Scientist: What is the target, and where does the antibody Fv sit on it?

Colleague: It is the small subunit of exodeoxyribonuclease 7 from Corynebacterium nuruki. The site combines helical surface, the loop near the N-terminus and a loop between helices. All structures and outcomes here are model predictions, so experiments might show something different.

Scientist: The target sequence is: MTEPTQQQTFRPLDDLSYEQARDELVEVVKILELGQMSLDESLRYWERGEELAAYCGRYLDGASKKVEEALARRDGEGQGREQGPEQGQA

The starting Fv is: VH: DVQLKQSGPGLVQPSQSLSITCTVSGFSLKDAYIHWVRQSPGKGLEWLGVIYSAYLDNYNAAFISRLTISKDNSKSQVFFKMNSLQANDTGIYYCGRVDDNLAMDYWGQGTSVTVSS VL: DIQMTQTTSSLSASLGDRVTISCRASQDIDDLLNWYQQKPDGTVKLLIYYADSLESGVPSRFSGSGSGTDYSLTISNLEQEDIATYFCQQSRLYPWTFGGGTKLEIK

Folding the sequences together gives this model.
Amino acid sequence: MTEPTQQQTFRPLDDLSYEQARDELVEVVKILELGQMSLDESLRYWERGEELAAYCGRYLDGASKKVEEALARRDGEGQGREQGPEQGQA
Amino acid sequence: DVQLKQSGPGLVQPSQSLSITCTVSGFSLKDAYIHWVRQSPGKGLEWLGVIYSAYLDNYNAAFISRLTISKDNSKSQVFFKMNSLQANDTGIYYCGRVDDNLAMDYWGQGTSVTVSS
Amino acid sequence: DIQMTQTTSSLSASLGDRVTISCRASQDIDDLLNWYQQKPDGTVKLLIYYADSLESGVPSRFSGSGSGTDYSLTISNLEQEDIATYFCQQSRLYPWTFGGGTKLEIK
């Protein structure tokens, strides 16, 4: 493949927080809407936007799972605590 | 009062790097994009590139191999670095704000750069 | 790349005159044409955007016109402060490109 001199390097997704990835996705959409880039560069940005959207989706799925697990621990803790630390005086 | 103030050394040795800081006031770097242009006797005004965010930019193909633009929103600063300067890189370098009208509505005062050969 | 041509590189006129500076694009730029004024000290300011829209704070003696590939800047009633070099620039596609400039001198 020809080595394009216009190519920018996108930061690896693993280095981004959710908030950084979300903010970059918003920015990528704005830049595409400007309509100022060549077709090839626009396709590069579009692909990056799809990667960012997928990353954000995976992050949110993981966060939803952590909330569900925390709620389950709180419910189990409450039931166990009903037999409780005062009795455990223990 | 929108202002763009440029700093950086004006005399550069061949093969050295040029660094210019563009400090903005009167607006947030989150709300506008900073473009860079230069003016040289041989080529007139040339667009060099734009910074969108820490990791999103577009550079003129002629300069992409030696140009890096970055910014720090909290300091209201945009940083321009160009490597491997030669005599034909002598000129005046400007930063400028681009608004929704796709025009550089405010320009820095310019940084005069001389590359002695 | 879109080439921008200002065929007149230097222009002399008298105070009070009306002058017109021409700019031609190598392809249709859909009125995405800006005009800038560069003073002798190197300071640059935007005059006209979108071919004919006057930037806020710019005197009304400046006006822009044209469409497609052919554009013009008109300065009426020339004043001493209008001594400058005038550049057109297209913002249709990257890389943004500029005309070669027209240096205006007052006789």
């Amino acid at each position: 493949m020809t080595e394009p001199t216009q190519q920018q390097t996108f930061r690896p997704l693993d280095d981004l927080s959710y908030e950084q990835a979300r903010d970059e996705l918003v920015e990528v959409v704005k830049i595409l809407e400007l309509g100022q880039m060549s077709l090839d560069e626009s396709l590069r940005y579009w692909e990056r936007g799809e990667e960012l959207a997928a990353y954000c989706g995976r992050y949110l799925d993981g966060a939803s799972k952590k909330v569900e697990e925390a709620l389950a621990r709180r419910d189990g803790e409450g039931q166990g605590r009903e037999q409780g630390p005062e009795q455990g005086q223990a | 009062d929108v202002q763009l103030k440029q700093s950086g050394p004006g005399l550069v040795q061949p093969s050295q790097s040029l660094s210019i800081t563009c400090t903005v006031s009167g607006f947030s770097l989150k709300d506008a994009y900073i473009h860079w242009v230069r003016q040289s006797p041989g080529k007139g005004l040339e667009w060099l590139g734009v910074i969108y965010s820490a990791y999103l930019d577009n550079y003129n193909a002629a300069f992409i191999s030696r140009l890096t633009i970055s910014k720090d929103n909290s300091k209201s600063q945009v940083f321009f670095k160009m490597n491997s300067l030669q005599a034909n890189d002598t000129g005046i370098y400007y930063c400028g704000r681009v608004d929704d009208n796709l025009a550089m509505d405010y320009w820095g005062q310019g940084t005069s750069v001389t590359v002695s050969s | 790349d879109i080439q921008m041509t200002q065929t007149t590189s230097s222009l002399s006129a008298s105070l009070g005159d009306r002058v017109t500076i021409s700019c031609r694009a190598s392809q249709d730029i859909d009125d995405l044409l800006n005009w800038y004024q560069q003073k002798p000290d190197g300071t640059v300011k935007l005059l006209i955007y979108y071919a004919d829209s006057l930037e806020s704070g710019v005197p009304s003696r400046f006006s822009g016109s044209g469409s497609g590939t052919d554009y013009s800047l008109t300065i009426s009633n020339l004043e001493q402060e209008d001594i400058a070099t005038y550049f057109c620039q297209q913002s249709r596609l990257y890389p943004w490109t500029f005309g070669g400039g027209t240096k205006l001198e007052i006789k």

Numbering runs sequentially along each chain. What touches what?

Colleague: Heavy-chain CDR-H1 and CDR-H2 meet the target's helix around Glu27 and Ile31, and CDR-H2 also reaches Gln8 and Arg11 in its N-terminal loop. Light-chain CDR-L3 gathers around the target's Gln36. Each candidate is compared with the parent, the best design so far.

Scientist: Does heavy-chain S53T+L56V, in CDR-H2, gain or lose affinity?

Colleague: It is predicted to lose affinity. Heavy-chain Ser53 only grazes the target's Glu27, but Leu56 nestles among the target's Phe10, Glu24, Glu27, Val28, Ile31 and Tyr45. Valine may be too short to fill that space, though the candidate has no reliable pose and the edits cannot be separated.

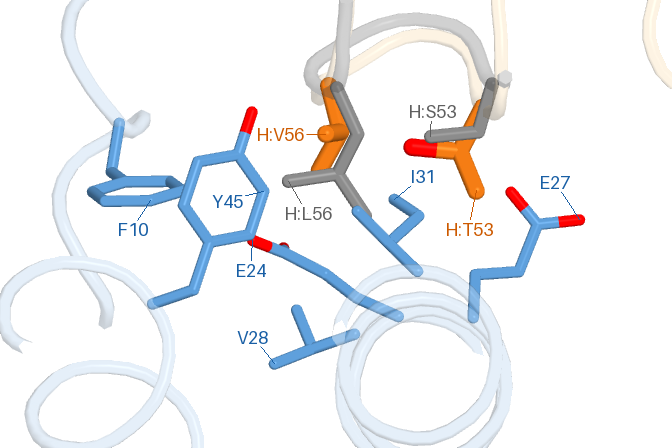
Heavy-chain S53T+L56V near the target's Phe10, Glu27, Ile31 and Tyr45, with old side chains gray, new ones orange and target residues blue. Throughout, dashed lines are the polar contacts of just the one model drawn; the text counts only contacts that most of the models share.

Scientist: Would heavy-chain Y33W+Y55Q be preferred over the parent?

Colleague: No, the parent is predicted to bind far better. Heavy-chain Tyr33, in CDR-H1, hydrogen-bonds to and packs against the target's Glu27, and Tyr55, in CDR-H2, does likewise with the target's Arg11. Both phenol rings are replaced and no dependable pose emerges, so either edit could be responsible.

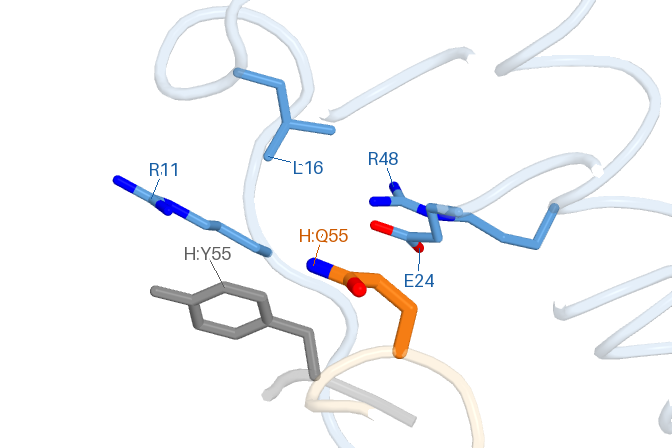
Heavy-chain Y55Q laid onto the parent's pose, near the target's Arg11, Leu16, Glu24 and Arg48.

Scientist: Does heavy-chain L56W make it a weaker binder?

Colleague: Yes, much weaker in the prediction. Leucine fits among the target's Phe10, Ile31 and Tyr45, whereas the tryptophan variant cannot be placed with confidence. The rigid indole is probably too bulky, which suggests that size matters here as well as hydrophobicity.

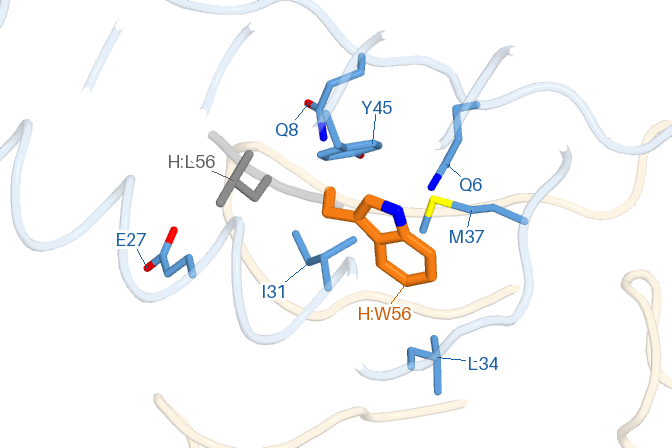
Heavy-chain L56W with the target's Gln8, Glu27, Ile31, Met37 and Tyr45.

Scientist: What happens to affinity with heavy-chain N58V?

Colleague: Predicted affinity falls. This CDR-H2 asparagine only brushes the target's Gln8, Met37, Glu41 and Tyr45, and the valine variant's pose is uncertain. Such light contacts do not explain the loss, though a branched, nonpolar side chain might disturb the loop's shape.

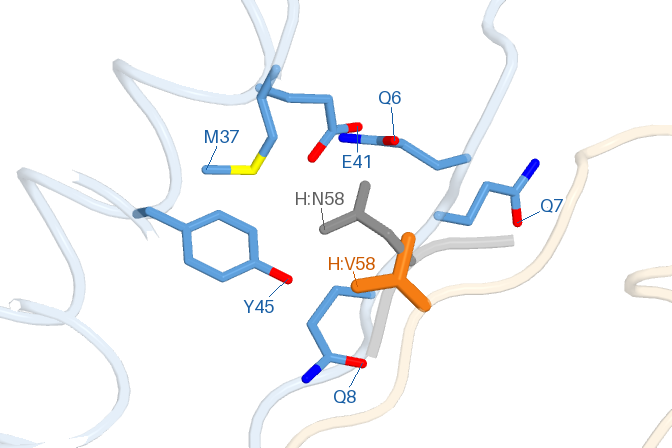
Heavy-chain N58V near the target's Gln8, Met37, Glu41 and Tyr45.

Scientist: Would heavy-chain Y52F be favored over the parent?

Colleague: Yes, it is predicted to bind better and becomes the parent. Both rings pack against the target's Ile31 from CDR-H2, and shedding the hydroxyl plausibly suits that nonpolar neighbor. Light-chain Arg92 also gains a backbone hydrogen bond with the target's Gln36, while heavy-chain Leu56 and Leu102 lose packing against the target's Glu24 and Gln36, respectively.

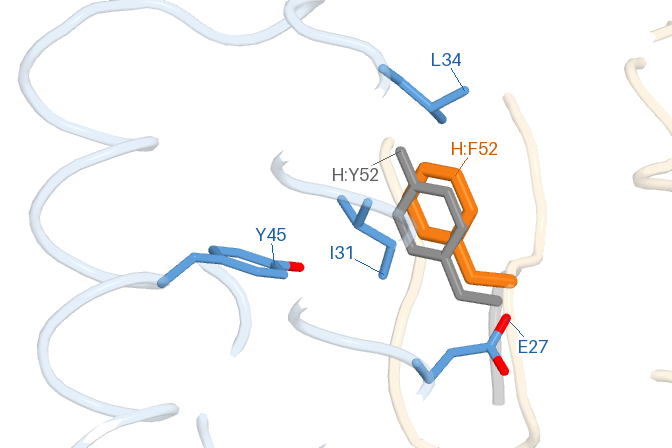
Heavy-chain Y52F beside the target's Glu27, Ile31, Leu34 and Tyr45.

Scientist: Is binding weaker with light-chain Y94H+W96T, in CDR-L3?

Colleague: Yes, it is modelled as far weaker. Light-chain Tyr94 pairs its backbone with that of the target's Gln36 and packs against Gln36 and Met37, while Trp96 hydrogen-bonds to and rests on the same glutamine. Afterward the pose shifts, His94 merely skims the target's Gln7 and Glu41, and Thr96 finds no lasting contact. Together the edits seem to dismantle the cradle around Gln36.

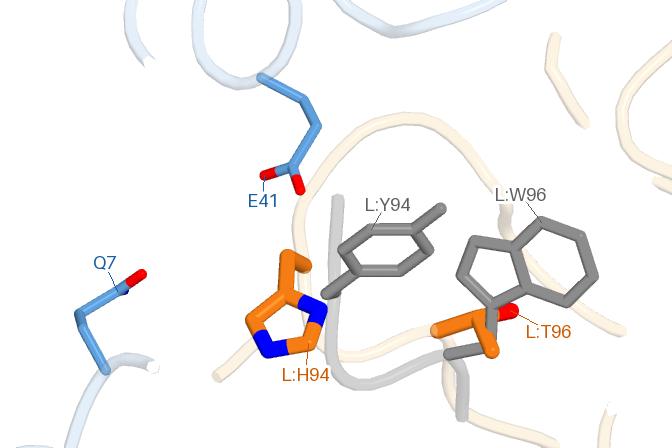
Light-chain Y94H+W96T near the target's Gln7 and Glu41, with the old binder laid onto the new pose.

Scientist: Does heavy-chain Y33G plus light-chain S91D raise or lower affinity?

Colleague: It lowers predicted affinity sharply, and the pose becomes unreliable. Glycine removes the heavy-chain ring and hydroxyl that meet the target's Glu27. Aspartate adds charge at light-chain Ser91, whose backbone hydrogen-bonds to the target's Gln36. Either could be costly.

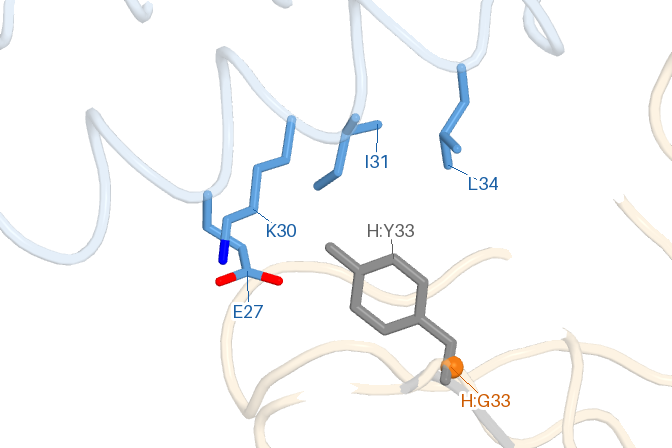
Heavy-chain Y33G laid onto the parent's pose, near the target's Glu27, Lys30, Ile31 and Leu34.

Scientist: Would light-chain Y94H alone be preferred?

Colleague: No, the parent is expected to bind better. Histidine hydrogen-bonds to and packs against the target's Glu41, abandoning Gln36 and Met37. The pose shifts: heavy-chain Asp31 and Tyr33 pick up backbone hydrogen bonds with the target's Gln36, but light-chain Ser91 loses its own, and heavy-chain Tyr55 loses its bond to the target's Arg11. Tyrosine's larger ring apparently helps hold the original arrangement.

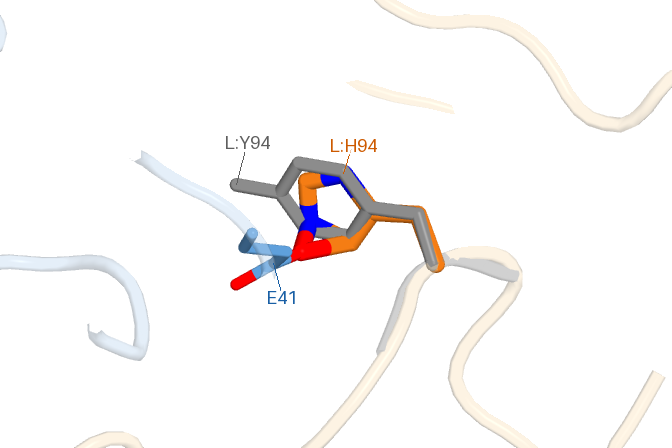
Light-chain Y94H beside the target's Glu41, with the old binder laid onto the new pose.

Scientist: Does heavy-chain D57Y plus light-chain R92H weaken binding?

Colleague: Yes, according to the prediction. Heavy-chain Asp57, in CDR-H2, only lightly touches the target's Gln8 and Tyr45 in this parent, and tyrosine makes a backbone hydrogen bond with Gln8. Light-chain Arg92 hydrogen-bonds to the target's Gly35 and Gln36, whereas histidine engages its Ser38 and Asp40. The shifted pose pulls heavy-chain Tyr33 off the target's Glu27, so the new contacts may not repay the lost ones. Neither edit can be singled out.

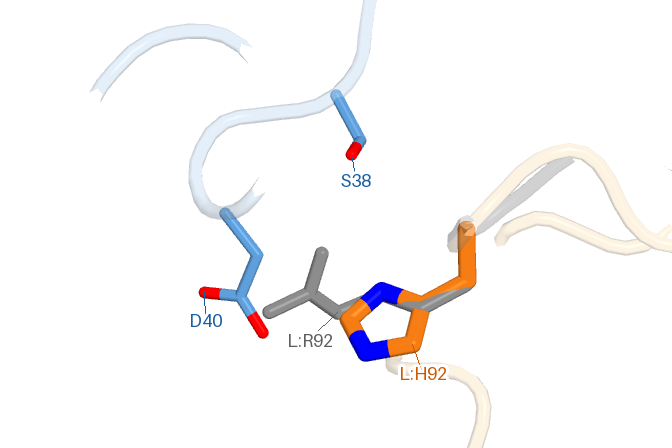
Light-chain R92H near the target's Ser38 and Asp40, with the old binder laid onto the new pose.

Scientist: Is affinity gained or lost with heavy-chain F52Y+L56V?

Colleague: The predicted loss is large, with no trustworthy pose. The hydroxyl returns beside the target's Ile31, undoing the earlier gain, and valine shortens the side chain that reaches the target's Phe10 and Tyr45. Only L56V now differs from the starting design, so the result fits a preference for leucine.

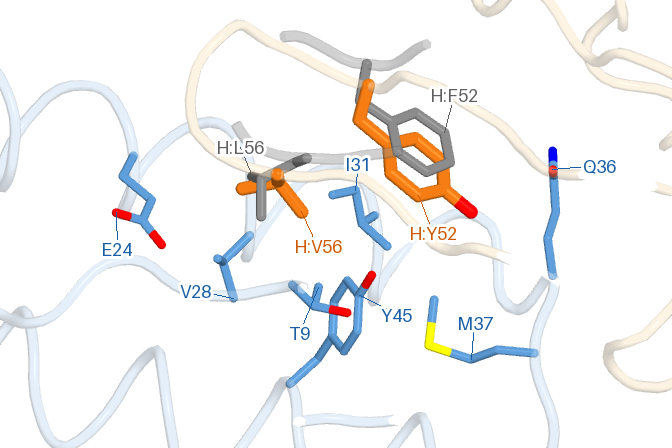
Heavy-chain F52Y+L56V near the target's Glu24, Val28, Ile31 and Tyr45.

Scientist: Would heavy-chain Y55G be chosen over the parent?

Colleague: No, neither is predicted to bind better, so the parent stays. The ring's contacts with the target's Arg11 disappear and the pose shifts. Heavy-chain Gly55 and Ser53 now hydrogen-bond to the target's Glu27, and Phe52 packs against it, while Tyr33 lets it go. The rearrangement seems to compensate for the missing side chain.

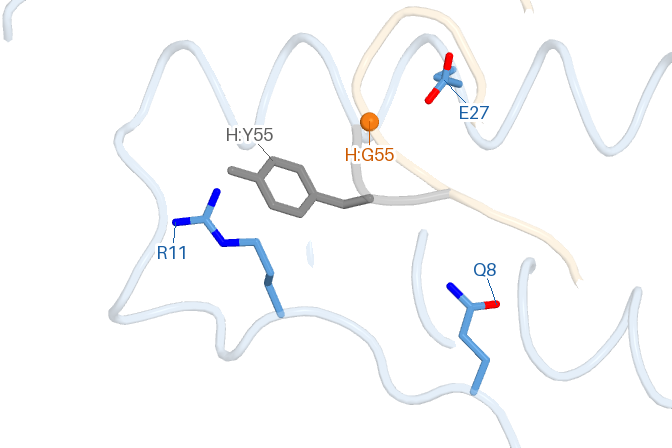
Heavy-chain Y55G with the target's Gln8, Arg11 and Glu27.

Scientist: Does heavy-chain Y59Q plus light-chain L93H make a weaker binder?

Colleague: Yes, a far weaker one is predicted. Heavy-chain position 59, in CDR-H2, has no stable target contact with either side chain. Light-chain Leu93 packs against the target's Gln36, but histidine lies against its Asp40. The pose moves, and light-chain Ser91 and Arg92 lose their backbone hydrogen bonds with Gln36. Losing hold of that loop may explain the drop, though the heavy-chain edit could contribute indirectly.

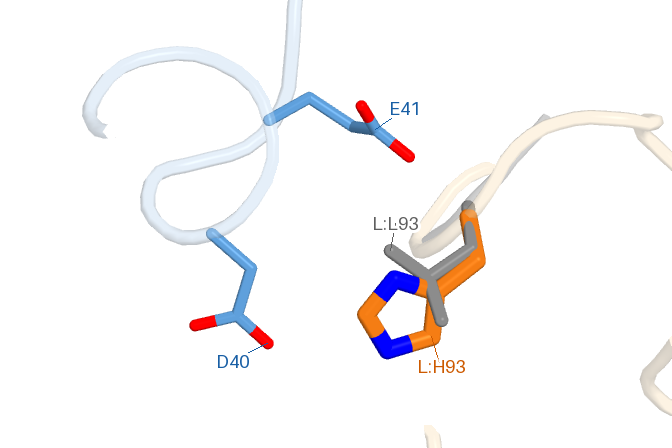
Light-chain L93H near the target's Asp40 and Glu41, with the old binder laid onto the new pose.

Scientist: How does affinity respond to heavy-chain Y33W alone?

Colleague: It drops steeply in the prediction, and the pose is left undetermined. Tryptophan is aromatic and can donate a hydrogen bond, but its bulk and geometry probably cannot reproduce tyrosine's fit against the target's Glu27. This edit could by itself account for the earlier result with Y33W+Y55Q.

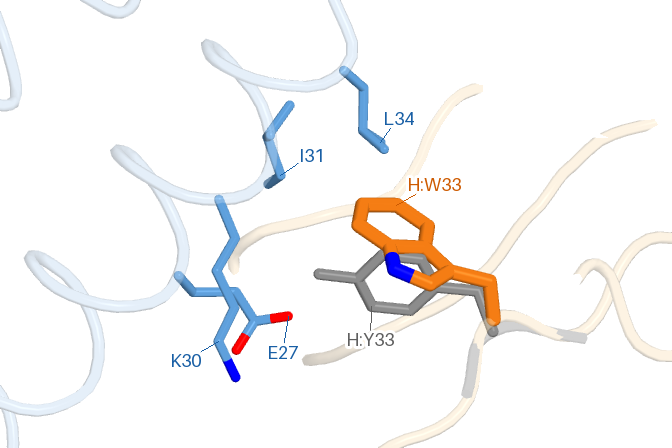
Heavy-chain Y33W laid onto the parent's pose, near the target's Glu27, Lys30, Ile31 and Leu34.

Scientist: Would heavy-chain Y55W+D57N be preferred?

Colleague: Yes, it is predicted to bind better and becomes the parent. Heavy-chain Trp55 still packs against the target's Arg11, giving up tyrosine's hydrogen bond there and making a backbone one with Gln8. Heavy-chain Asn57 also makes a backbone hydrogen bond with that glutamine, which aspartate only grazed, and Leu56 now packs against it. A closer fit to the N-terminal loop may explain the gain, perhaps helped by removing negative charge near an acidic target. The credit belongs to the pair.

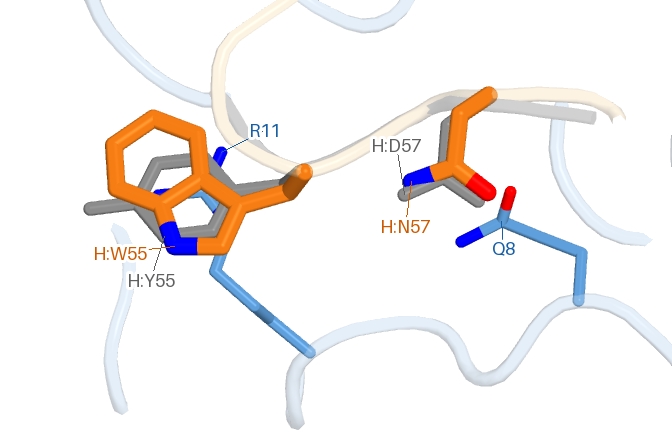
Heavy-chain Y55W+D57N with the target's Gln8 and Arg11.

Scientist: Is binding weakened by heavy-chain N57Y plus light-chain W96N?

Colleague: No, it is predicted to be stronger, and this candidate becomes the parent. Heavy-chain Tyr57 keeps the backbone hydrogen bond with the target's Gln8 and adds packing against it. Light-chain Asn96 loses tryptophan's packing but still hydrogen-bonds to the target's Gln36, which gains a hydrogen bond from light-chain Tyr94 and packing from heavy-chain Leu102 in CDR-H3. The smaller amide may let those neighbors close in, though neither edit is isolated. Heavy-chain Tyr57 fared worse alongside light-chain R92H, so its context seems to matter.

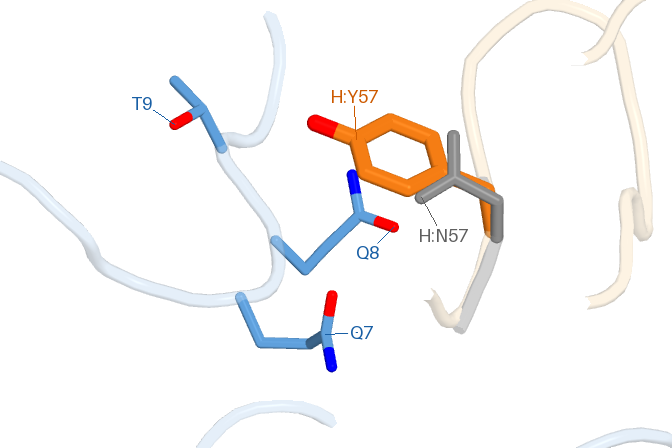
Heavy-chain N57Y beside the target's Gln7, Gln8 and Thr9.

Scientist: Does heavy-chain W55Y gain or lose affinity?

Colleague: Neither; predicted affinity is about the same, and the parent stays. Both residues pack against the target's Arg11 and make the backbone hydrogen bond with its Gln8, so either ring appears to serve.

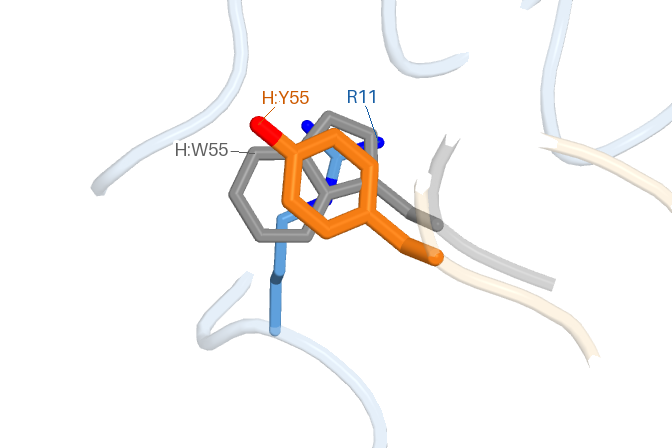
Heavy-chain W55Y beside the target's Arg11.

Scientist: Which design comes out best overall?

Colleague: The one carrying heavy-chain Y52F+Y55W+D57Y and light-chain W96N. It is predicted to bind far better than the start, with a confidently modelled interface.

Its sequence is: VH: DVQLKQSGPGLVQPSQSLSITCTVSGFSLKDAYIHWVRQSPGKGLEWLGVIFSAWLYNYNAAFISRLTISKDNSKSQVFFKMNSLQANDTGIYYCGRVDDNLAMDYWGQGTSVTVSS VL: DIQMTQTTSSLSASLGDRVTISCRASQDIDDLLNWYQQKPDGTVKLLIYYADSLESGVPSRFSGSGSGTDYSLTISNLEQEDIATYFCQQSRLYPNTFGGGTKLEIK

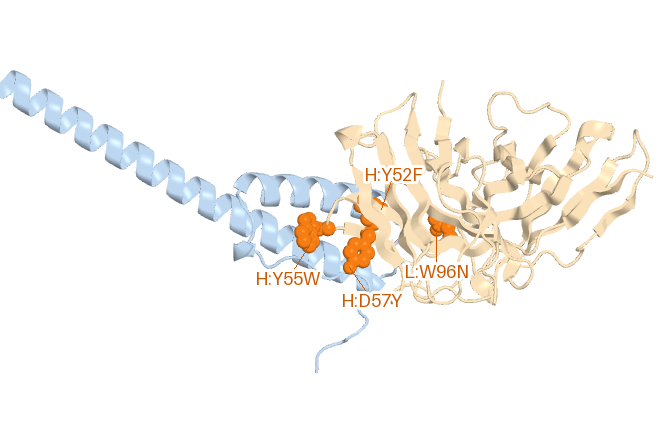
The whole final complex, with the target pale blue, the binder pale orange and side chains that differ from the start as orange spheres.

Scientist: So what does this target want from a binder?

Colleague: On the target's helical surface, the predictions favor heavy-chain Tyr33 to hydrogen-bond with Glu27, Phe52 as a nonpolar ring against Ile31, and Leu56 as a medium-sized hydrophobic side chain among Phe10, Ile31 and Tyr45. Along the target's N-terminal loop, they favor backbone hydrogen bonds with Gln8 and an uncharged heavy-chain residue 57, tyrosine in the best design. Heavy-chain position 55 is more forgiving, accepting either ring against Arg11, or even glycine in a shifted pose.

Around the target's Gln36 and Met37, they favor keeping light-chain Ser91, Arg92, Leu93 and Tyr94, with a side chain at 96 that can hydrogen-bond to the glutamine. They count against tryptophan at heavy-chain 33 or 56, valine at heavy-chain 58 and probably 56, and the CDR-L3 histidines that accompany a drift from the target's Gln36 toward its Asp40 and Glu41.